# Designing a minibinder against a DUF2384 protein

The target was a DUF2384 domain-containing protein from Bacteroidota. The site was a largely helical surface with neighbouring loops, where aliphatic and aromatic side chains lay among charged ones.

Target sequence: MKIIKNGISKTYLEVLKKATSLDYDSLAGALSVTRATLINKKGTEKFSGQISERIVSLADLYSFGYEVFEDKDRFNKWMFIPNQALGGLAPFDIVDNYYGREEIRSLIGRVAYGVYS

The starting design, a 74-residue minibinder: MAKDIKAIFRFLKRYFLDELEEAKEKGKVTLENVKTMREDFFEAFDFFKDEEDVAEELEAFEEYLDELEEEYAQ

The two are predicted to dock like this:
Amino acid sequence: MKIIKNGISKTYLEVLKKATSLDYDSLAGALSVTRATLINKKGTEKFSGQISERIVSLADLYSFGYEVFEDKDRFNKWMFIPNQALGGLAPFDIVDNYYGREEIRSLIGRVAYGVYS
Amino acid sequence: MAKDIKAIFRFLKRYFLDELEEAKEKGKVTLENVKTMREDFFEAFDFFKDEEDVAEELEAFEEYLDELEEEYAQ
């Protein structure tokens, strides 16, 4: 079965929240939904297809960041650090839409080469 | 939109392996911890165990978990 048909569970969202260290306000912002939308689901309850797709997209972006940075905490912090390549915005300021996530993905590839120490 | 079941699986596997590694460093792994981790993983990944795209990786991960349970059952 496809993700859209079954949906992403609240349990998966909670894992994403723990891994990224985001609070519910930040997570809701990143997913372009209300905080209540996220909190009102429980346990194995599933999100709608559209919300599920946003959750997967965000998880995929962070997974890429974790893979390239090889340091979960450093990548989590980097998402909130203002970046000159983004005109002074932090990556997290633009994570709530497709084009922002694409820009972040591109930046991850470039920064990992230069960020290593 | 990302519909890559592999991405979902790998994110979740990385999270639980990281937790296991931390527990190992603290000397706190028990059979019960391993069983709980297995249950939590499949609760989060509950709808796609038959998906062809991840079947090989999932089988390998389940074999790893089986070996861990055997190790800590002694």

The binder's first helix lay against target Tyr12, Val15, Ala19, Val56 and Tyr66, among others, while its second reached target Thr11 and the loops around Asn6 and Lys46. All structures and outcomes here were computed predictions, and no binding was measured. Each variant was made from, and compared with, the best design so far, called the working design.

Variant 1. Ala44Ser added a hydroxyl to a second-helix residue that rested against target Thr11. The variant ranked worse and was dropped. It could not be placed reliably on the target, which suggested that this spot was sensitive to added size or polarity.

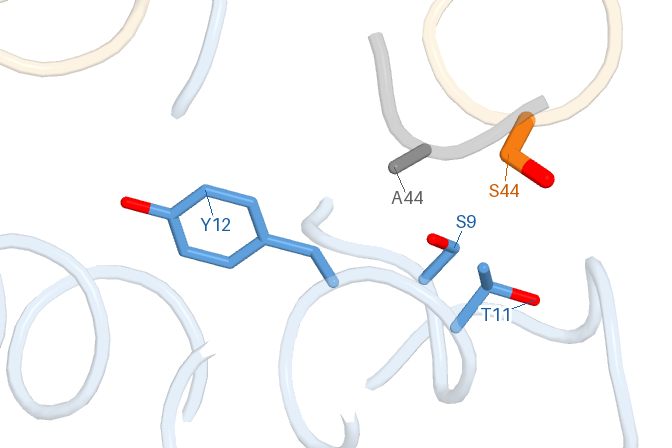
Ala44Ser beside target Ser9, Thr11 and Tyr12, with the old side chain in gray, the new one in orange and the target's residues in blue. Each close-up shows one of several predicted models, with close polar atoms joined by dashes; only those that persist from model to model count as bonds in the text.

Variant 2. Lys3Tyr/Ile5Val changed one residue in the binder's opening loop and one in its first helix, neither in steady contact with the target. The pair came out ahead in the prediction and became the working design. In a shifted pose, Tyr3 lay against target Ile4, Glu53 and Val56, Val5 also reached Ile4, and binder Arg14 hydrogen-bonded to the backbone of target Tyr66. Covering more nonpolar surface probably helped, though neither mutation was tested alone.

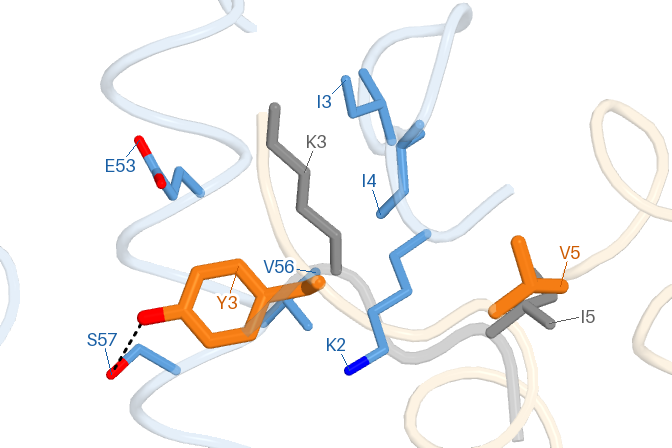
Lys3Tyr/Ile5Val near target Ile4, Glu53 and Val56.

Variant 3. Met1Asp/Leu12Ala/Phe47Leu altered three contact points. Met1 had shared a backbone hydrogen bond with target Ile4, Leu12 had touched target Tyr12 and Val15, and Phe47 had met target Asn6 and Lys46. This combination ranked far worse, and no dependable pose emerged. Reducing hydrophobic bulk in three places may have been too much, but the blame could not be divided.

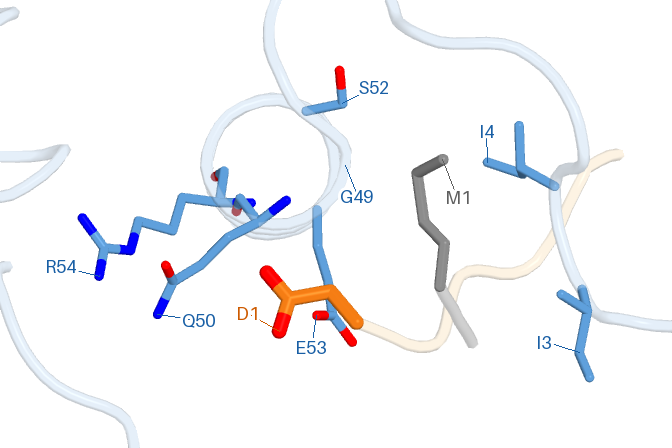
Met1Asp, laid onto the earlier design's pose, near target Ile3, Ile4 and Glu53.

Variant 4. Phe47Lys put a flexible, positive side chain in place of the second-helix ring lying against target Asn6 and Lys46. The ranking was essentially unchanged, and phenylalanine was kept. Lys47 only grazed Asn6, while binder Asp46 formed a salt bridge with target Lys46, which may have offset the lost packing.

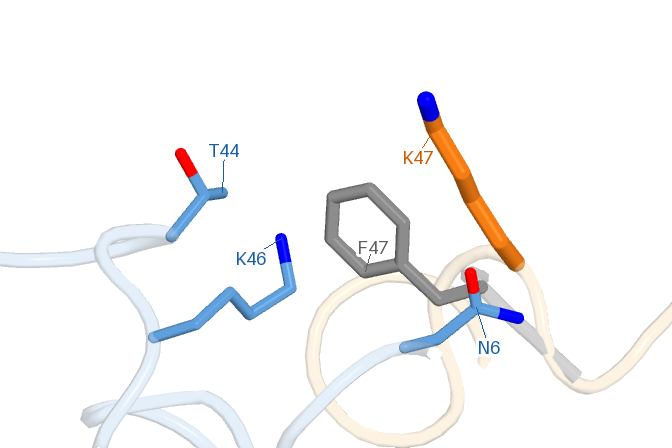
Phe47Lys with target Asn6, Thr44 and Lys46.

Variant 5. Phe11Leu/Leu12Asn changed first-helix neighbours that both touched target Tyr12 and Val15, with Phe11 also reaching target Leu16, Ala59 and Ser63. The variant came out about level and was not adopted. Leu11 met target Ala19, Ser63 and Tyr66, while Asn12 only brushed its old partners. The binder had shifted, bringing its Tyr3 and the backbone of its Asp4 to target Asp60, so new contacts perhaps compensated for old ones.

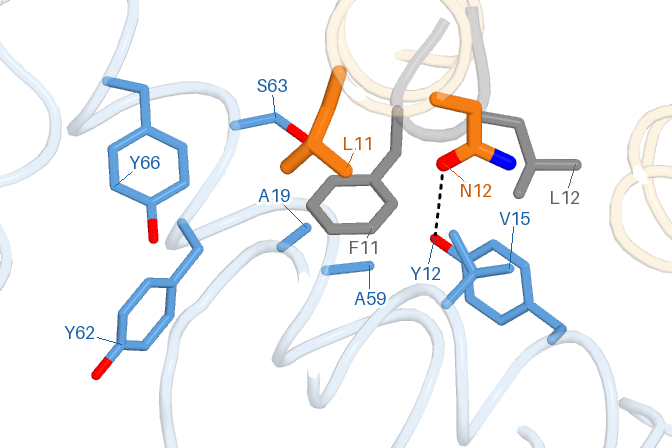
Phe11Leu/Leu12Asn among target Tyr12, Val15, Ala19, Ser63 and Tyr66.

Variant 6. Leu12Arg/Glu43Gln added a charge where leucine touched target Tyr12 and Val15, and removed one where the second helix touched target Thr11. The prediction put it far behind the working design, with no trustworthy placement. A long, charged arginine plausibly suited that nonpolar patch poorly, although Gln43 could also have contributed.

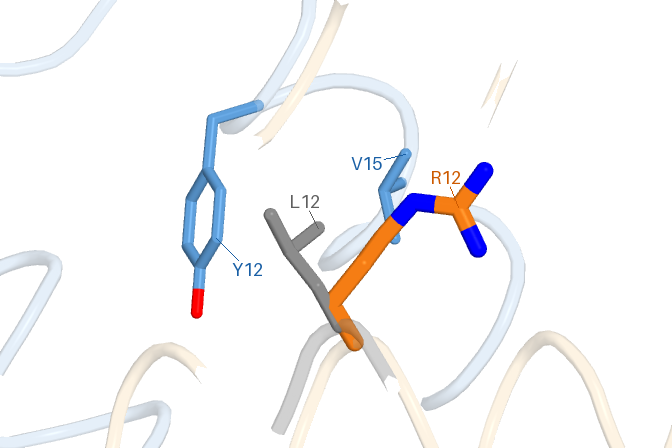
Leu12Arg beside target Tyr12 and Val15.

Variant 7. Phe47Met/Phe48Tyr changed adjacent rings, the first against target Asn6 and Lys46, the second against target Ile4 and Ile8. It ranked worse. Met47 contacted target Ile8, Ser9 and Lys46, and Tyr48 hydrogen-bonded to the backbone of target Gly7 instead of packing against the isoleucines. A polar group must shed water to make such a bond, so the trade may not have paid.

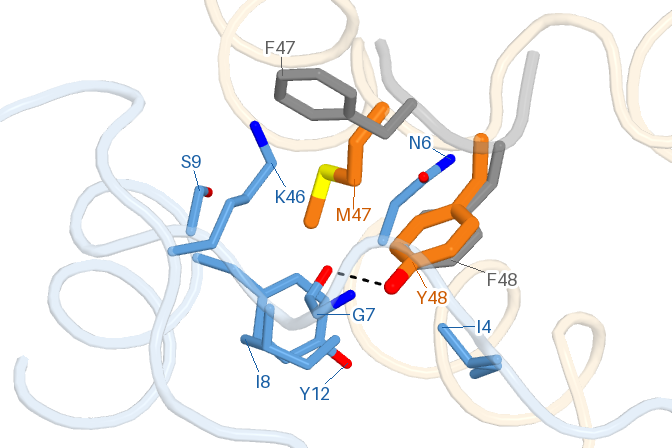
Phe47Met/Phe48Tyr with target Ile4, Asn6, Gly7, Ile8 and Lys46.

Variant 8. Ala44Phe replaced the methyl group facing target Thr11 with an aromatic side chain. This came out far behind, and the binder's position became uncertain. Since both polar serine and nonpolar phenylalanine had lost ground here, limited room was a likely explanation.

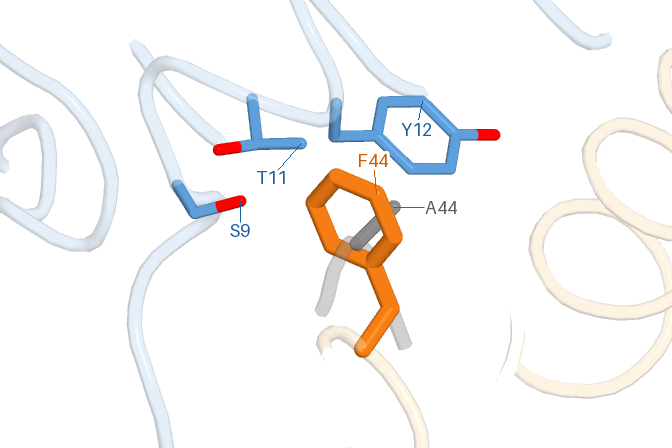
Ala44Phe, laid onto the earlier design's pose, beside target Ser9, Thr11 and Tyr12.

Variant 9. Ile8Leu/Leu12Met reshaped two hydrophobic residues of the first helix. Binder Ile8 had touched the target's Ile8, Tyr12 and Val56, and Leu12 had touched target Tyr12 and Val15. The result ranked worse. Met12 kept both partners, but Leu8 lost target Ile8, and the shifted pose lacked the hydrogen bond from binder Arg14 to target Tyr66. Shape therefore seemed to matter even when hydrophobic character was preserved.

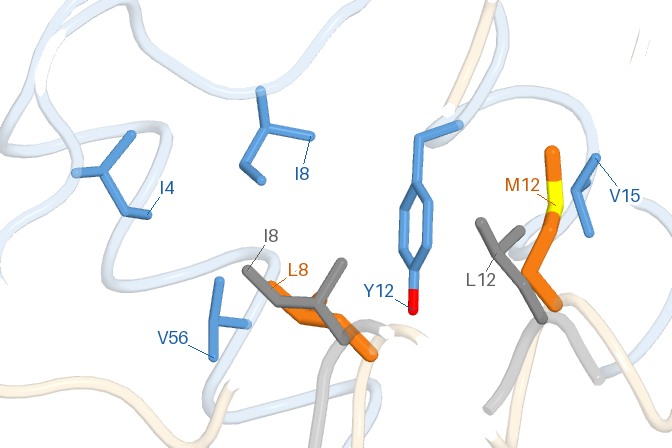
Ile8Leu/Leu12Met near target Ile8, Tyr12, Val15 and Val56.

Variant 10. Phe11Tyr/Glu43Leu added a hydroxyl to the ring lying among target Tyr12, Val15, Leu16, Ala59 and Ser63, and made the residue beside target Thr11 nonpolar. It fell far behind in the prediction and yielded no reliable complex. Burying the hydroxyl may have been costly, but its effect could not be separated from that of Leu43.

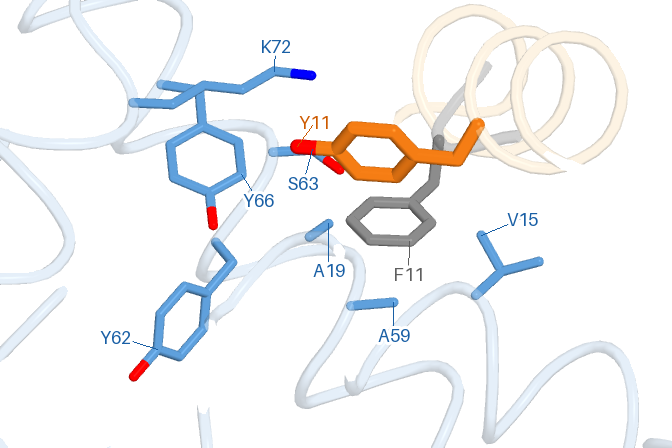
Phe11Tyr among target Val15, Ala59, Tyr62, Ser63 and Tyr66.

Variant 11. Glu43Gly removed a side chain that rested on target Thr11. The variant ranked worse. Gly43 made no lasting contact, and binder Arg14 lost its bond to target Tyr66. The position apparently benefited from a side chain, and glycine's flexibility may also have loosened the helix.

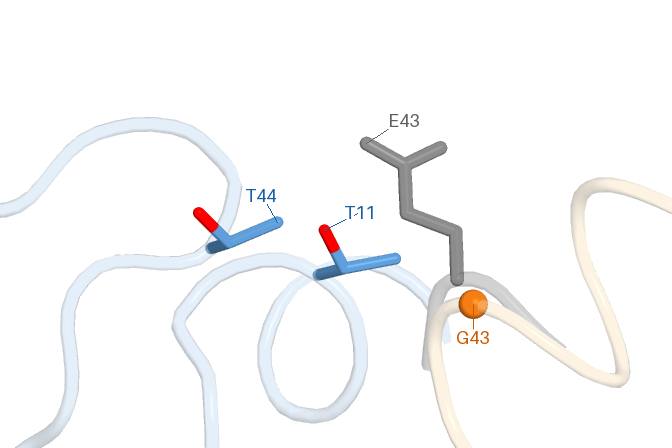
Glu43Gly beside target Thr11 and Thr44.

Variant 12. Ile8Tyr introduced a large ring where isoleucine met the target's Ile8, Tyr12 and Val56 and made a backbone hydrogen bond to that tyrosine. It ranked far worse, without a convincing pose. With the binder's backbone so close to the target, there was probably no space for the ring.

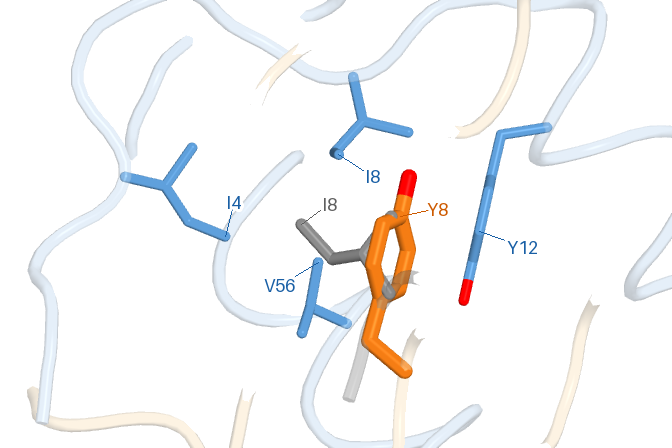
Ile8Tyr with target Ile4, Ile8, Tyr12 and Val56.

Variant 13. Tyr15His shrank a first-helix ring that spanned target Val15, Lys18 and Ala19. Histidine came out behind. It no longer reached Ala19, and binder Phe11 and Arg14 lost their respective contacts with target Ser63 and Tyr66. A new salt bridge from binder Glu19 to target Lys18 seemingly did not make up for the reduced coverage.

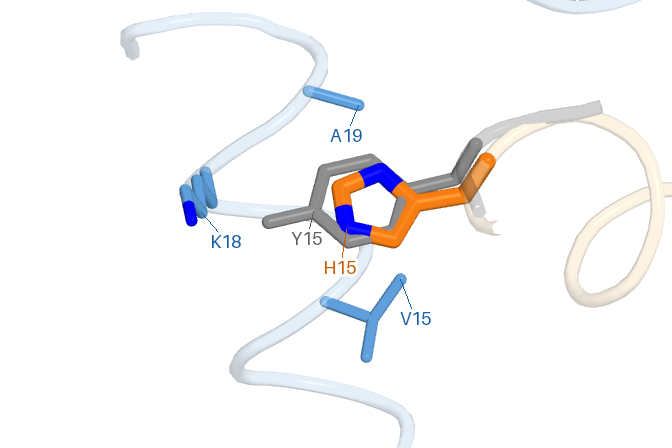
Tyr15His beside target Val15, Lys18 and Ala19.

Variant 14. Ile8Ala trimmed the side chain facing the target's Ile8, Tyr12 and Val56 to a methyl group. It ranked better and was carried into the working design. Ala8 still touched Tyr12 and Val56 and kept the backbone hydrogen bond. Elsewhere, binder Phe16 reached target Val15 and binder Asp18 formed a salt bridge with target Lys72, although the Arg14 bond was lost. Taken with the leucine and tyrosine results, this suggested that a small residue let the helix settle more comfortably.

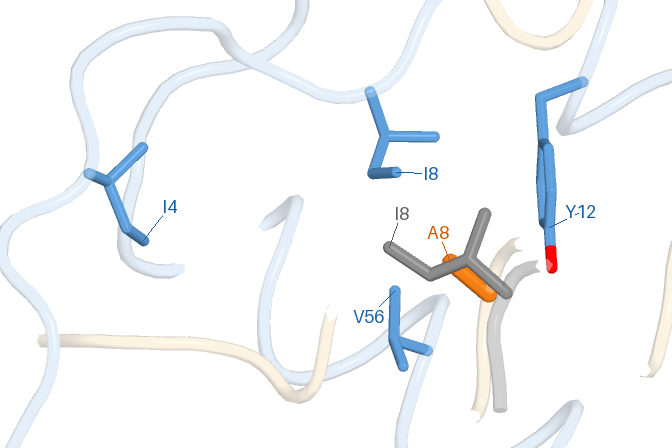
Ile8Ala with target Ile4, Ile8, Tyr12 and Val56.

Variant 15. Leu12Ala/Glu21Lys/Met37Phe shortened the leucine on target Tyr12 and Val15 and changed two helical residues with no steady target partner. The prediction placed it behind. None of the new residues held a contact, and binder Tyr15, Phe16 and Asp18 parted from target Ala19, Val15 and Lys72, respectively. Lost leucine packing was a plausible cause, though it was not isolated.

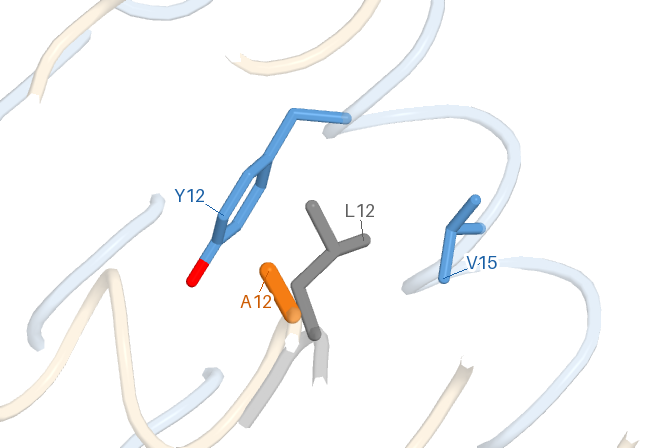
Leu12Ala beside target Tyr12 and Val15.

Variant 16. Ala44Gln/Lys49Glu/Glu51Leu enlarged the alanine that touched target Thr11 and now hydrogen-bonded through its backbone to target Ser9. The other two positions had no stable contacts. This variant ranked far worse. Gln44 stayed on Thr11 without the Ser9 bond, Glu49 skimmed target Asn6, and binder Tyr15, Phe16 and Glu43 all lost packing. The longer glutamine may have wedged the surfaces apart.

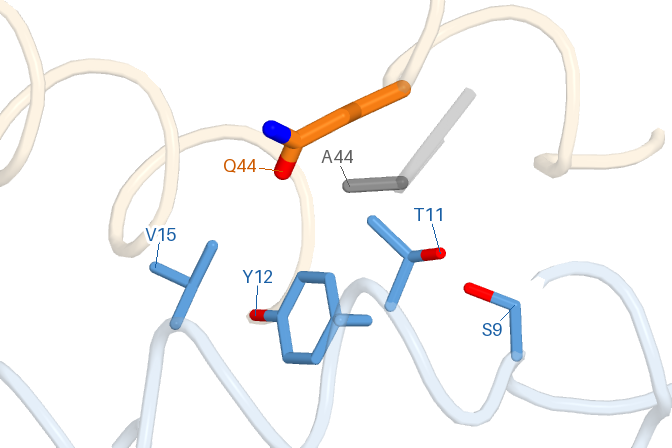
Ala44Gln near target Ser9, Thr11, Tyr12 and Val15.

Variant 17. Ala2Gly/Ala44Met changed a loop alanine touching target Met1 and the helical alanine by target Ser9 and Thr11. The pair came out behind. Gly2 made a backbone hydrogen bond to target Glu53, while Met44 lost the Ser9 bond and lay across target Thr11 and Val15. Binder Leu12 and Phe16 both left Val15, suggesting that methionine had displaced useful contacts.

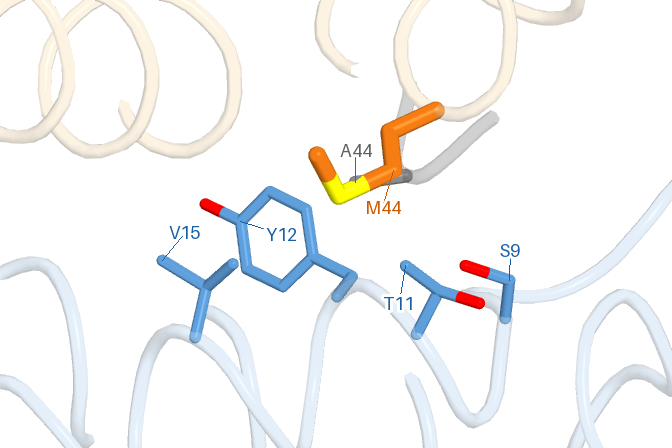
Ala44Met near target Ser9, Thr11, Tyr12 and Val15.

Variant 18. Asp4Glu lengthened an acidic loop residue that lightly touched target Val56. It ranked worse. Glu4 made the same marginal contact, and binder Tyr3 lost target Ile4. The contacts offered no clear explanation.

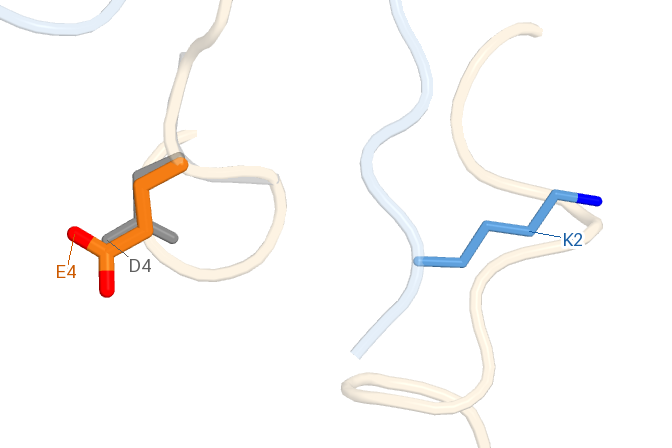
Asp4Glu with target Lys2.

Variant 19. Leu20Ile/Glu43Val/Glu51Leu changed two residues without steady target contacts, along with Glu43, which hydrogen-bonded to target Thr11 and lay against it and target Thr44. The combination came out ahead and became the working design. Val43 touched both threonines, while Ile20 and Leu51 stayed off the interface. The pose shifted, bringing binder Tyr3, Asp4 and Phe11 to target Ser57, Asp60 and Tyr62, respectively. Compact valine may have suited the threonine methyl groups, but the gain could only be assigned to the three mutations together.

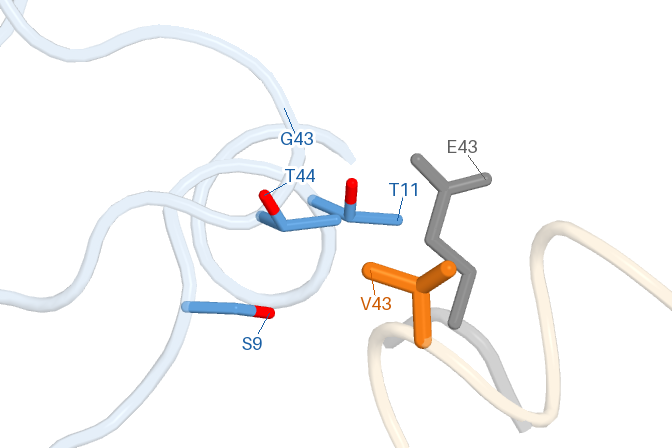
Glu43Val near target Ser9, Thr11, Gly43 and Thr44.

The best design overall was variant 19, carrying Lys3Tyr/Ile5Val/Ile8Ala/Leu20Ile/Glu43Val/Glu51Leu. It ranked far better than the start, and its interface was predicted with confidence.

Final sequence: MAYDVKAAFRFLKRYFLDEIEEAKEKGKVTLENVKTMREDFFVAFDFFKDLEDVAEELEAFEEYLDELEEEYAQ

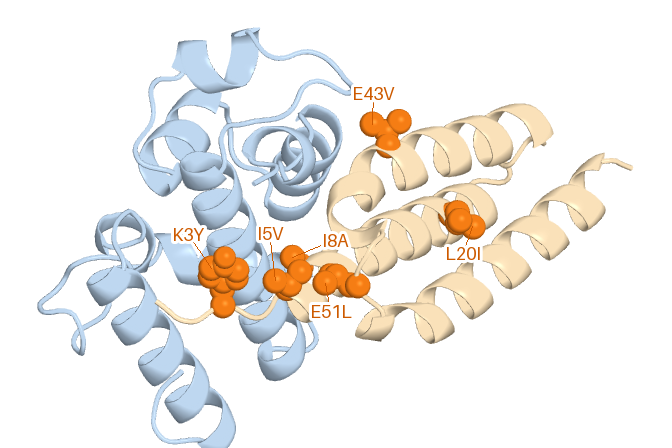
The final complex, with the target in pale blue, the binder in pale orange and the side chains that differ from the start as orange spheres.

The predictions favored a first helix with one small residue among larger hydrophobic ones. Binder Ala8 sat by target Tyr12 and Val56, and binder Phe11 lay among target Leu16, Ala19, Ala59, Tyr62, Ser63 and Tyr66. Binder Leu12, Tyr15 and Phe16 gathered around target Val15, although leucine at 11 with asparagine at 12 had been tolerated in a shifted pose. In the opening loop, the favored design laid Tyr3 across target Glu53, Val56, Ser57 and Asp60, and bonded the backbone of its Asp4 to that same Asp60.

On the second helix, the predictions favored alanine at 44 against target Thr11 and Tyr12, with valine at 43 as part of the best combination. Binder Phe47 covered the target's Asn6 loop, although lysine ranked similarly there. Binder Phe48 met target Tyr12, and binder Asp46 paired with target Lys46. The clearest things to avoid were a bulky ring at binder position 8, residues larger than alanine at 44, glycine at 43, histidine at 15 and glutamate at 4. Alanine or arginine at 12 and tyrosine at 11 or 48 also appeared in losing variants, but only alongside other mutations.